The target is a lysozyme from Burkholderiales, or possibly one domain of it. The site is a mostly helical surface with neighboring loops, and the binder is a miniprotein of 65 residues.

Target sequence: MRPADDALEQALTLIRAFEGCRLRAYRDLVGVWTIGWGETLGVAEGMVWTQAQADAMLRRRVGQYLLGVLKRCPALHLEPPARLAACVSLAYNIGLGAFGASSVCRKLMRQDLAGAADSFLLWNKAGGRVVAGLSRRRRAERHLFASIEA

Starting binder: SETEAMILFYAFAARIEEAQGIAITSSDELDEMAEEFLRRYAAGEITDESDPALIRRFAREFWSR

Predicted starting complex, target first:
Amino acid sequence: MRPADDALEQALTLIRAFEGCRLRAYRDLVGVWTIGWGETLGVAEGMVWTQAQADAMLRRRVGQYLLGVLKRCPALHLEPPARLAACVSLAYNIGLGAFGASSVCRKLMRQDLAGAADSFLLWNKAGGRVVAGLSRRRRAERHLFASIEA
Amino acid sequence: SETEAMILFYAFAARIEEAQGIAITSSDELDEMAEEFLRRYAAGEITDESDPALIRRFAREFWSR
Repeated sequence: MRPADDALEQALTLIRAFEGCRLRAYRDLVGVWTIGWGETLGVAEGMVWTQAQADAMLRRRVGQYLLGVLKRCPALHLEPPARLAACVSLAYNIGLGAFGASSVCRKLMRQDLAGAADSFLLWNKAGGRVVAGLSRRRRAERHLFASIEA
Repeated sequence: SETEAMILFYAFAARIEEAQGIAITSSDELDEMAEEFLRRYAAGEITDESDPALIRRFAREFWSR
């Protein structure tokens, strides 16, 4: 499998493990119409997707994030797919802007791989409070980042 | 793969924490839970790591050892 395809697949595995998928449009906590694996663009009341539609949209969206991550952290072009995938998963959850400004990105750019891995754990808050679910998600991402699988 | 199984374990652990209203802070306890999860995963016993019934059964069995 080509490196970018491998990174995309690994990112999708991680994102799907932590995201819920709903095939009928619903309103999230702030009233935004949402469907599938968290898509909001063009979503309205009464919209229904098939699983295949939800999966295809997630793949497209995550692919966009992969390109955005590489633009903000070019050092990742030289890293194994697993490290790219971990960063894509993080950026998908916290946003490309936050990722680009993160110590994960900065430490990768200076080849501090161990420091970059540990910096994932910093992104575990919502509303100023540590959220256990975010902490587990960051640990999964750190685990993927630090893996050296042949 | 082993990496994929561990990713699924971390998501599963988060679901247990949510269901039980706890945070697993002991690294030894988390390691033991990971070992049991991986064993059941390899045996084909974890068919849907997001299934509430499976999560409750795992938690009950794990803490009643």

The structures here are computed, not measured, and so is every effect on binding. Each step makes substitutions in the binder and compares the result with the reference, meaning the best design so far.

## Step 1: T3Y

Problem: Binder T3, in helix 1, rests against target L144. Which is predicted to bind more tightly, the T3Y variant or the reference?

Solution: Neither; they look equivalent, so T3 stays. The binder shifts, bringing its Y3 against target Q10. Contacts gained by binder I7 and L8 may offset those lost by E4, M6 and Y10.

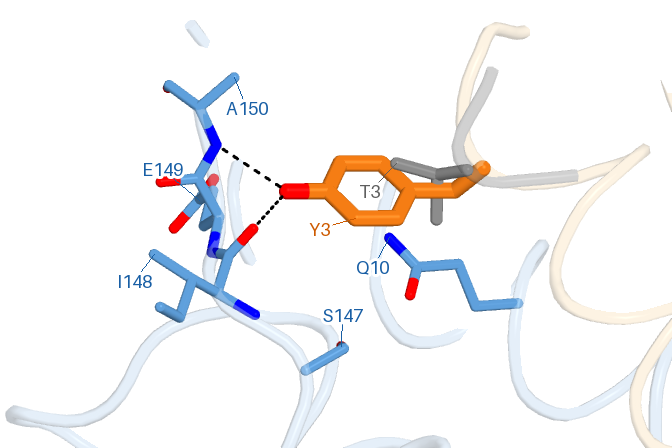
T3Y, with the old binder overlaid on the new pose, shows the old side chain in gray, the new in orange, and target residues including Q10 and S147 in blue. These views use one predicted model apiece and draw its polar contacts as dashes; the description keeps to bonds found in a majority of the models.

## Step 2: R15L

Problem: Binder R15, in helix 1, hydrogen-bonds to the backbone of target A17. Is the R15L version predicted to be a better binder?

Solution: No, a poorer one. The model cannot place it reliably, but a leucine side chain cannot donate that hydrogen bond, which probably matters.

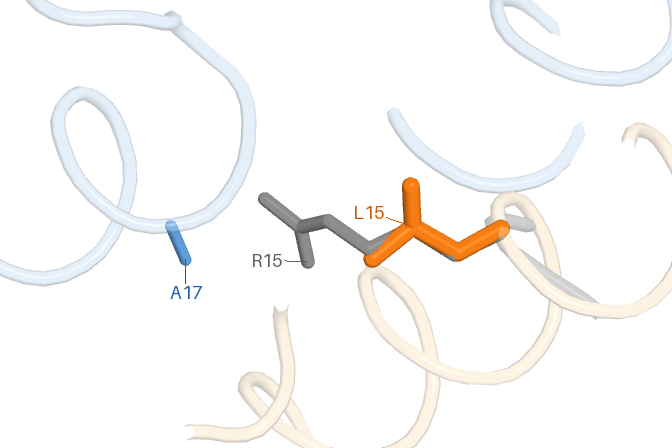
R15L is overlaid on the earlier pose beside target A17.

## Step 3: A11V and L30E

Problem: Binder A11, in helix 1, touches target A17 and F18, while binder L30, in helix 2, lies against target R136. Do A11V and L30E together enhance binding?

Solution: No, they reduce predicted binding, and the pose is uncertain. Branched valine may crowd the interface, or glutamate may spoil a nonpolar contact; the two effects cannot be separated.

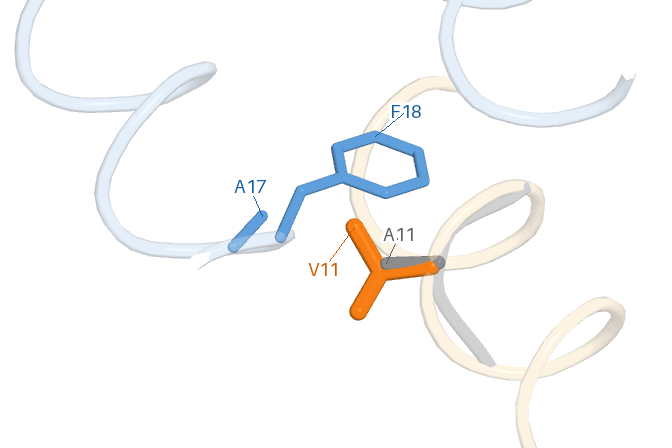
A11V is overlaid on the earlier pose beside target A17 and F18.

## Step 4: I7A

Problem: Binder I7, in helix 1, nestles against target L14 and L144. Is binding lost with I7A?

Solution: Yes, predicted binding declines. No dependable pose emerges, though alanine is probably too short to reach both leucines.

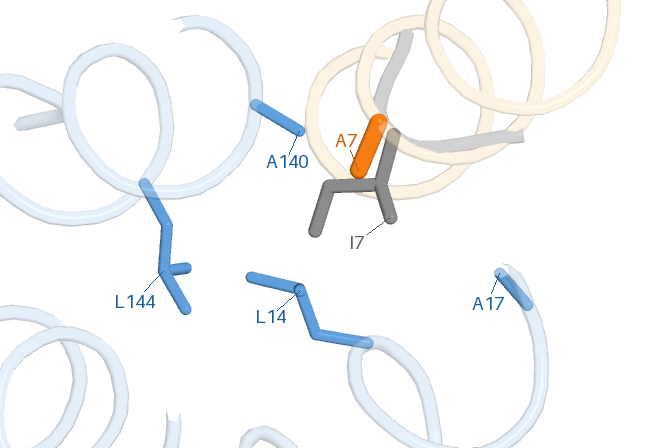
I7A is overlaid on the earlier pose near target L14 and L144.

## Step 5: A11F

Problem: A11F replaces the binder's methyl group facing target A17 and F18 with an aromatic side chain. Which binds more tightly, variant or reference?

Solution: The reference does, in the prediction. The variant's placement is unclear, but the ring likely needs more room than the facing helices allow.

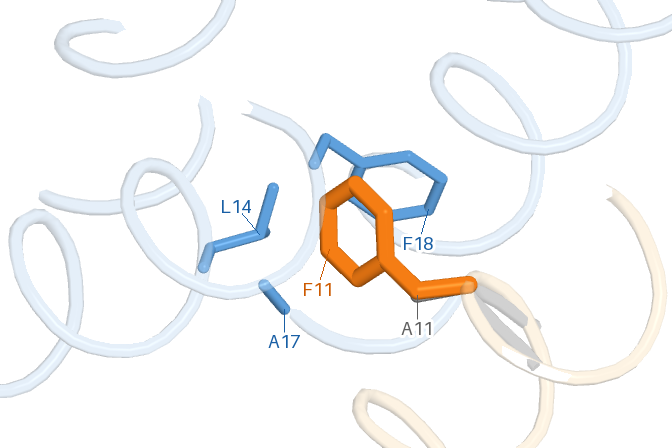
A11F is overlaid on the earlier pose near target L14, A17 and F18.

## Step 6: I7F

Problem: I7F keeps a hydrophobic binder residue where isoleucine meets target L14 and L144. Is this version a better binder?

Solution: No, it is predicted to be poorer, and its pose is unreliable. Since alanine also falls short, shape seems to matter here as well as hydrophobicity.

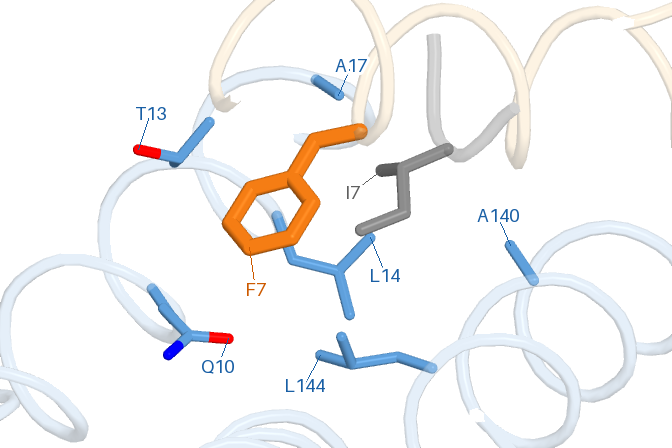
I7F is shown with target residues including L14, A140 and L144.

## Step 7: A11Y and I24T

Problem: Binder A11 contacts target A17 and F18, and the backbone of binder loop residue I24 hydrogen-bonds to target R136. Does A11Y with I24T enhance binding?

Solution: No, the pair reduces computed binding and leaves the pose in doubt. Threonine could keep a backbone bond, so crowding by tyrosine is plausible, although a cost from I24T is not excluded.

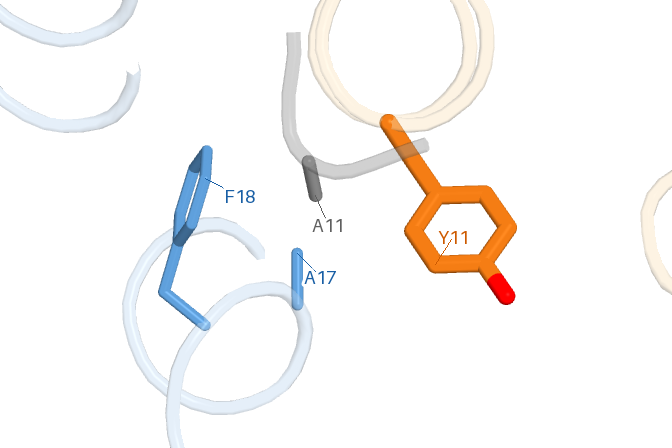
A11Y is shown with target A17 and F18.

## Step 8: A11E

Problem: A11E puts a charge where the binder's alanine touches target A17 and F18. Is binding lost?

Solution: Yes, modelled binding declines, with no trustworthy pose. Burying a carboxylate is costly, but size may be the common problem, as every replacement tried here is larger than alanine.

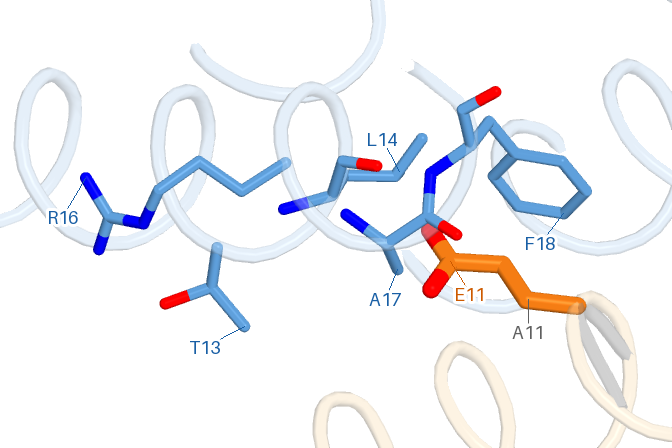
A11E is overlaid on the earlier pose near target R16, A17 and F18.

## Step 9: S27E

Problem: Binder S27, in helix 2, makes no lasting contact with the target. Which binds more tightly, the S27E variant or the reference?

Solution: The S27E variant is predicted to, and it becomes the reference. Its glutamate forms a salt bridge with target R139, apparently supplying the reach and charge that serine lacks.

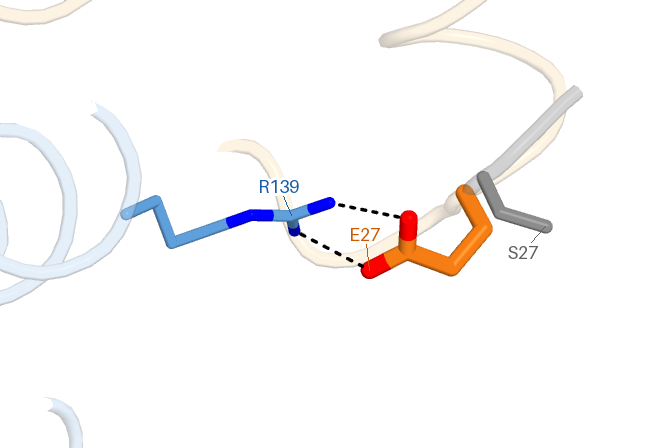
S27E is shown with target R139.

## Step 10: L30Q

Problem: Binder L30 leans on target R136. Is the L30Q version a better binder than the reference?

Solution: No, it is computed to be poorer, and cannot be placed with confidence. Arginine has a hydrocarbon stem, which may suit leucine better than polar glutamine.

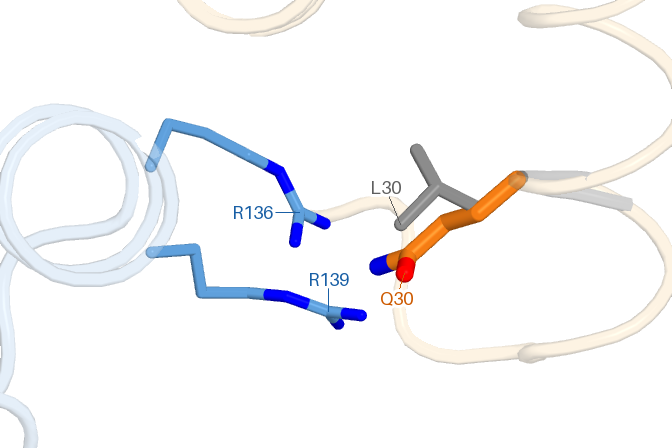
L30Q is overlaid on the earlier pose beside target R136 and R139.

## Step 11: A14D and E27Y

Problem: Binder A14, in helix 1, touches target R136, and binder E27 pairs with target R139. Do A14D and E27Y enhance binding?

Solution: No, they greatly reduce predicted binding, and no clear pose results. Tyrosine gives up the salt bridge's charge, while aspartate may fit badly in a snug spot. Either or both could be responsible.

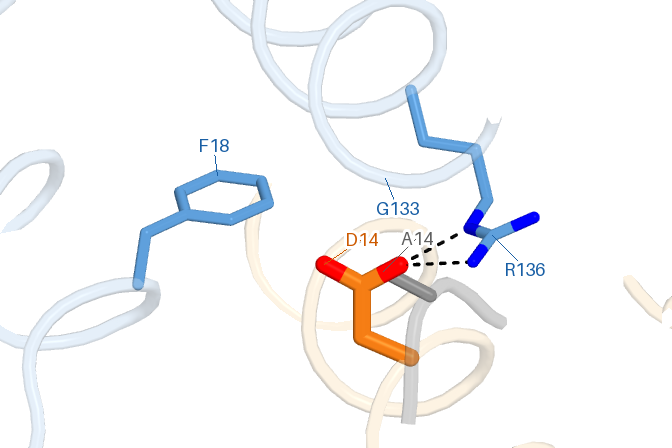
A14D is shown with target F18, G133 and R136.

## Step 12: L30W

Problem: L30W enlarges the binder's leucine beside target R136. Is binding lost?

Solution: Yes, predicted binding declines sharply. The pose is unresolved, but tryptophan may be too bulky. Together with step 10, this suggests a preference for a medium-sized nonpolar side chain.

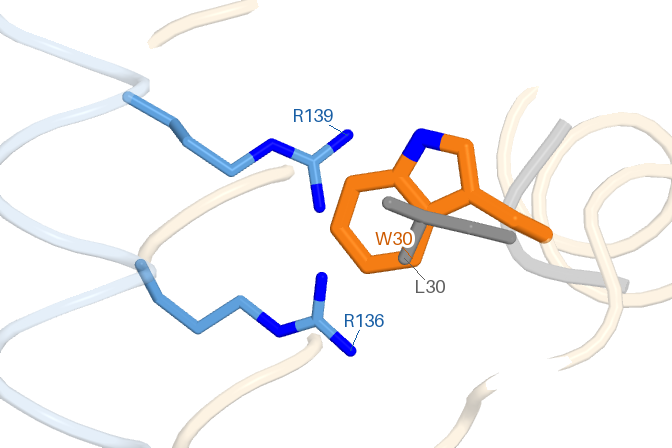
L30W is shown with target R136 and R139.

## Step 13: R15H and S50H

Problem: Binder R15 bonds to the backbone of target A17, while binder loop residue S50 has no consistent target partner. Which binds more tightly, the reference or the variant with R15H and S50H?

Solution: The variant, by a wide predicted margin, and both substitutions carry forward. Binder H15 keeps the bond and also touches target F18, while binder H50 hydrogen-bonds to the backbone of target R16 and E19. Binder A14 and E17 gain contacts with target F18 and A132, respectively. The histidines may seat the binder more closely, though this step cannot divide the credit.

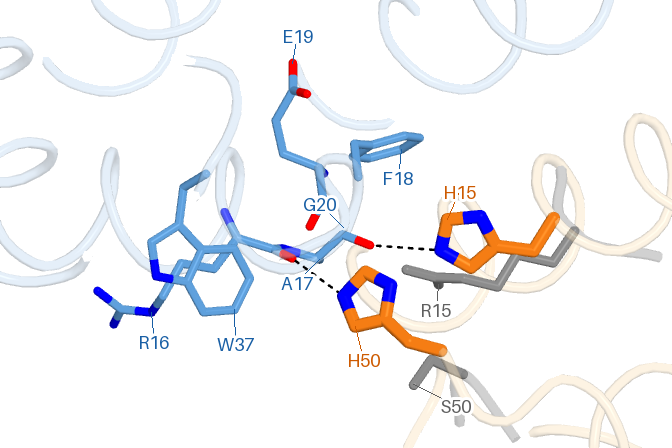
R15H and S50H are shown with target residues including R16, A17, F18 and E19.

## Step 14: T3Y

Problem: Binder T3 now touches target L144 and S147. Is the T3Y version of this reference a better binder?

Solution: No, it is predicted to be far poorer. The tyrosine contacts target H143 and S147 but leaves L144. The same substitution is neutral in step 1, so perhaps the more extensive interface is less free to shift around a large ring.

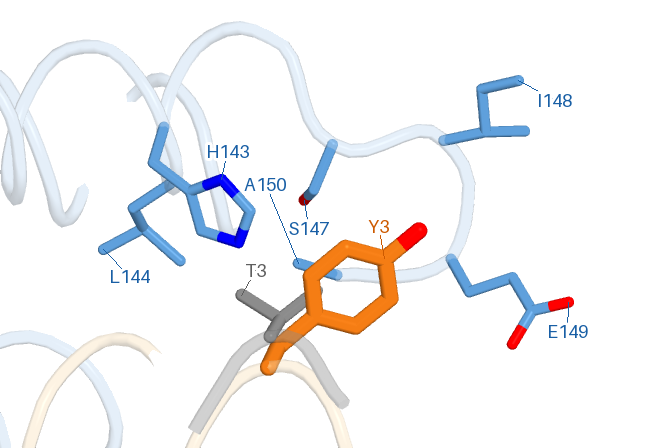
T3Y is shown with target residues including H143, L144 and S147.

## Step 15: H50K

Problem: Binder H50 hydrogen-bonds to the backbone of target R16 and E19. Does H50K enhance binding?

Solution: No, it reduces modelled binding. Lysine keeps those bonds and adds a contact with target A17, so the contacts do not explain the result. Immobilizing its flexible chain may cost more.

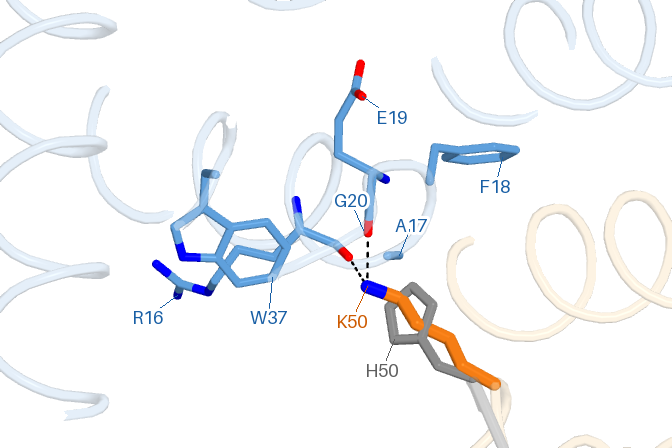
H50K is shown with target residues including R16, A17 and E19.

## Step 16: E4K

Problem: Binder E4, in helix 1, lies against target T13. Is binding lost with E4K?

Solution: No, predicted binding is gained, and K4 joins the reference. Lysine touches the same threonine, so the contacts offer no explanation. Longer-range electrostatics may contribute.

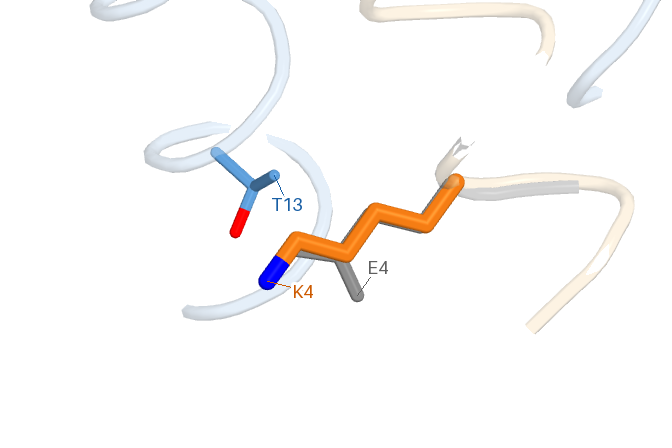
E4K is shown with target T13.

## Step 17: H15R and A34R

Problem: Binder H15 bonds to the target's A17 backbone and touches its F18; binder A34, in helix 2, has no regular target contact. Which binds more tightly, the reference or the variant with H15R and A34R?

Solution: The reference does, by a large computed margin. Binder R15 bonds to the backbone of target A17 and E19, but neither it nor binder A14 now touches target F18. That lost packing may outweigh the extra bond. Binder R34 still finds no stable partner on the target, yet could have an indirect effect.

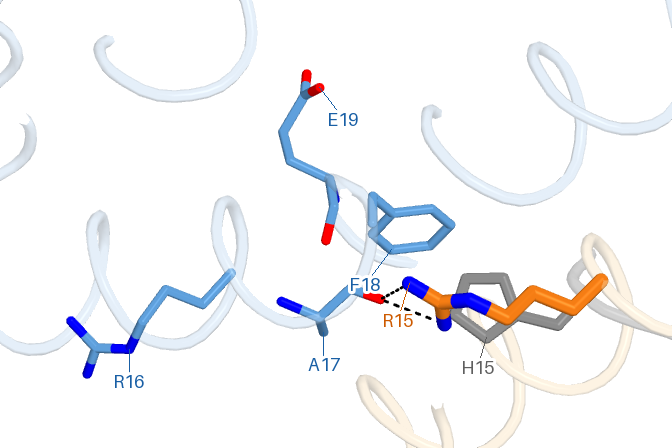
H15R is shown with target R16, A17, F18 and E19.

## Step 18: E27W

Problem: Binder E27 forms a salt bridge with target R139. Is the E27W version a better binder?

Solution: No, it is predicted to be much poorer, with no settled pose. Tryptophan cannot form the salt bridge, and its bulk may add to the penalty.

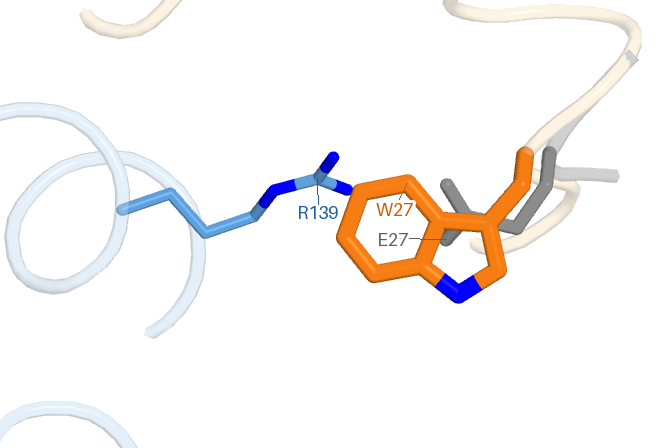
E27W is overlaid on the earlier pose beside target R139.

## Step 19: Y10L

Problem: Binder Y10, in helix 1, lies across target R136, R139 and A140. Does Y10L enhance binding?

Solution: No, it reduces predicted binding. Leucine retains target R139 and A140 but misses R136, suggesting that the broader ring covers this surface better.

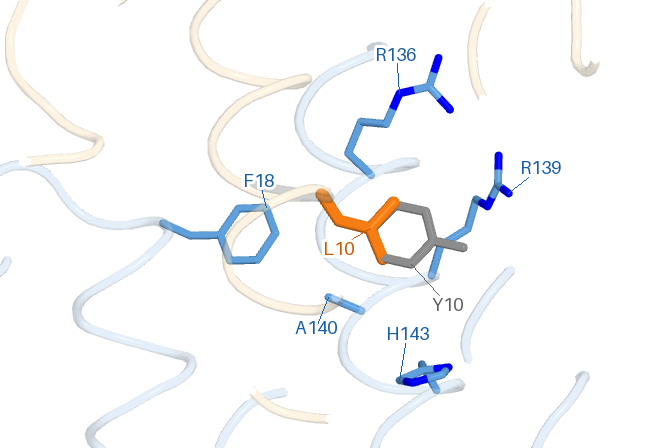
Y10L is shown with target residues including R136, R139 and A140.

## What the predictions favor

The best design is the one from step 16, carrying E4K, R15H, S27E and S50H. It is predicted to bind far better than the start, and its interface is modelled with confidence.

Final binder: SETKAMILFYAFAAHIEEAQGIAITSEDELDEMAEEFLRRYAAGEITDEHDPALIRRFAREFWSR

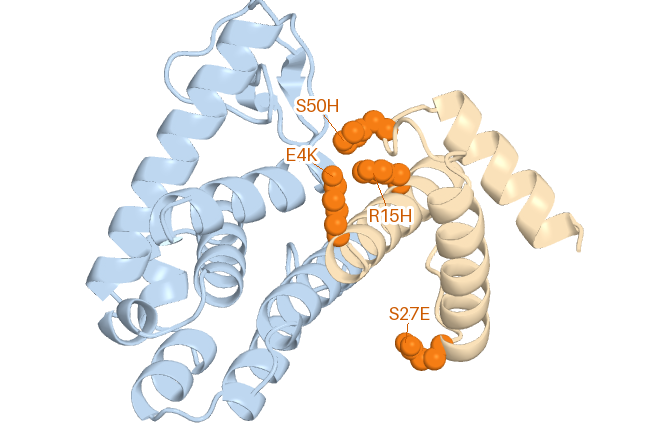
The whole final complex shows the target in pale blue and the binder in pale orange, with side chains that differ from the start as orange spheres.

The binder's first helix carries most of the interface. There the predictions favor a compact T3, isoleucine at 7 against target L14 and L144, tyrosine at 10 across target R136 and R139, and small alanines at 11 and, less certainly, 14. Lysine is preferred to glutamate at binder position 4, for unclear reasons.

Around the target's arginines, the models favor binder E27 paired with target R139 and binder L30 against target R136. That arginine also meets the binder's I24 backbone and forms a salt bridge with binder E17, which no step varies. Histidines at binder positions 15 and 50 suit the backbone of target R16, A17 and E19, with the first also touching target F18.

The predictions argue against enlarging binder position 11, shrinking 7 or 10, making 30 polar, putting lysine at 50, or adding bulky aromatics at 7, 27, 30 and, once the histidines are present, 3.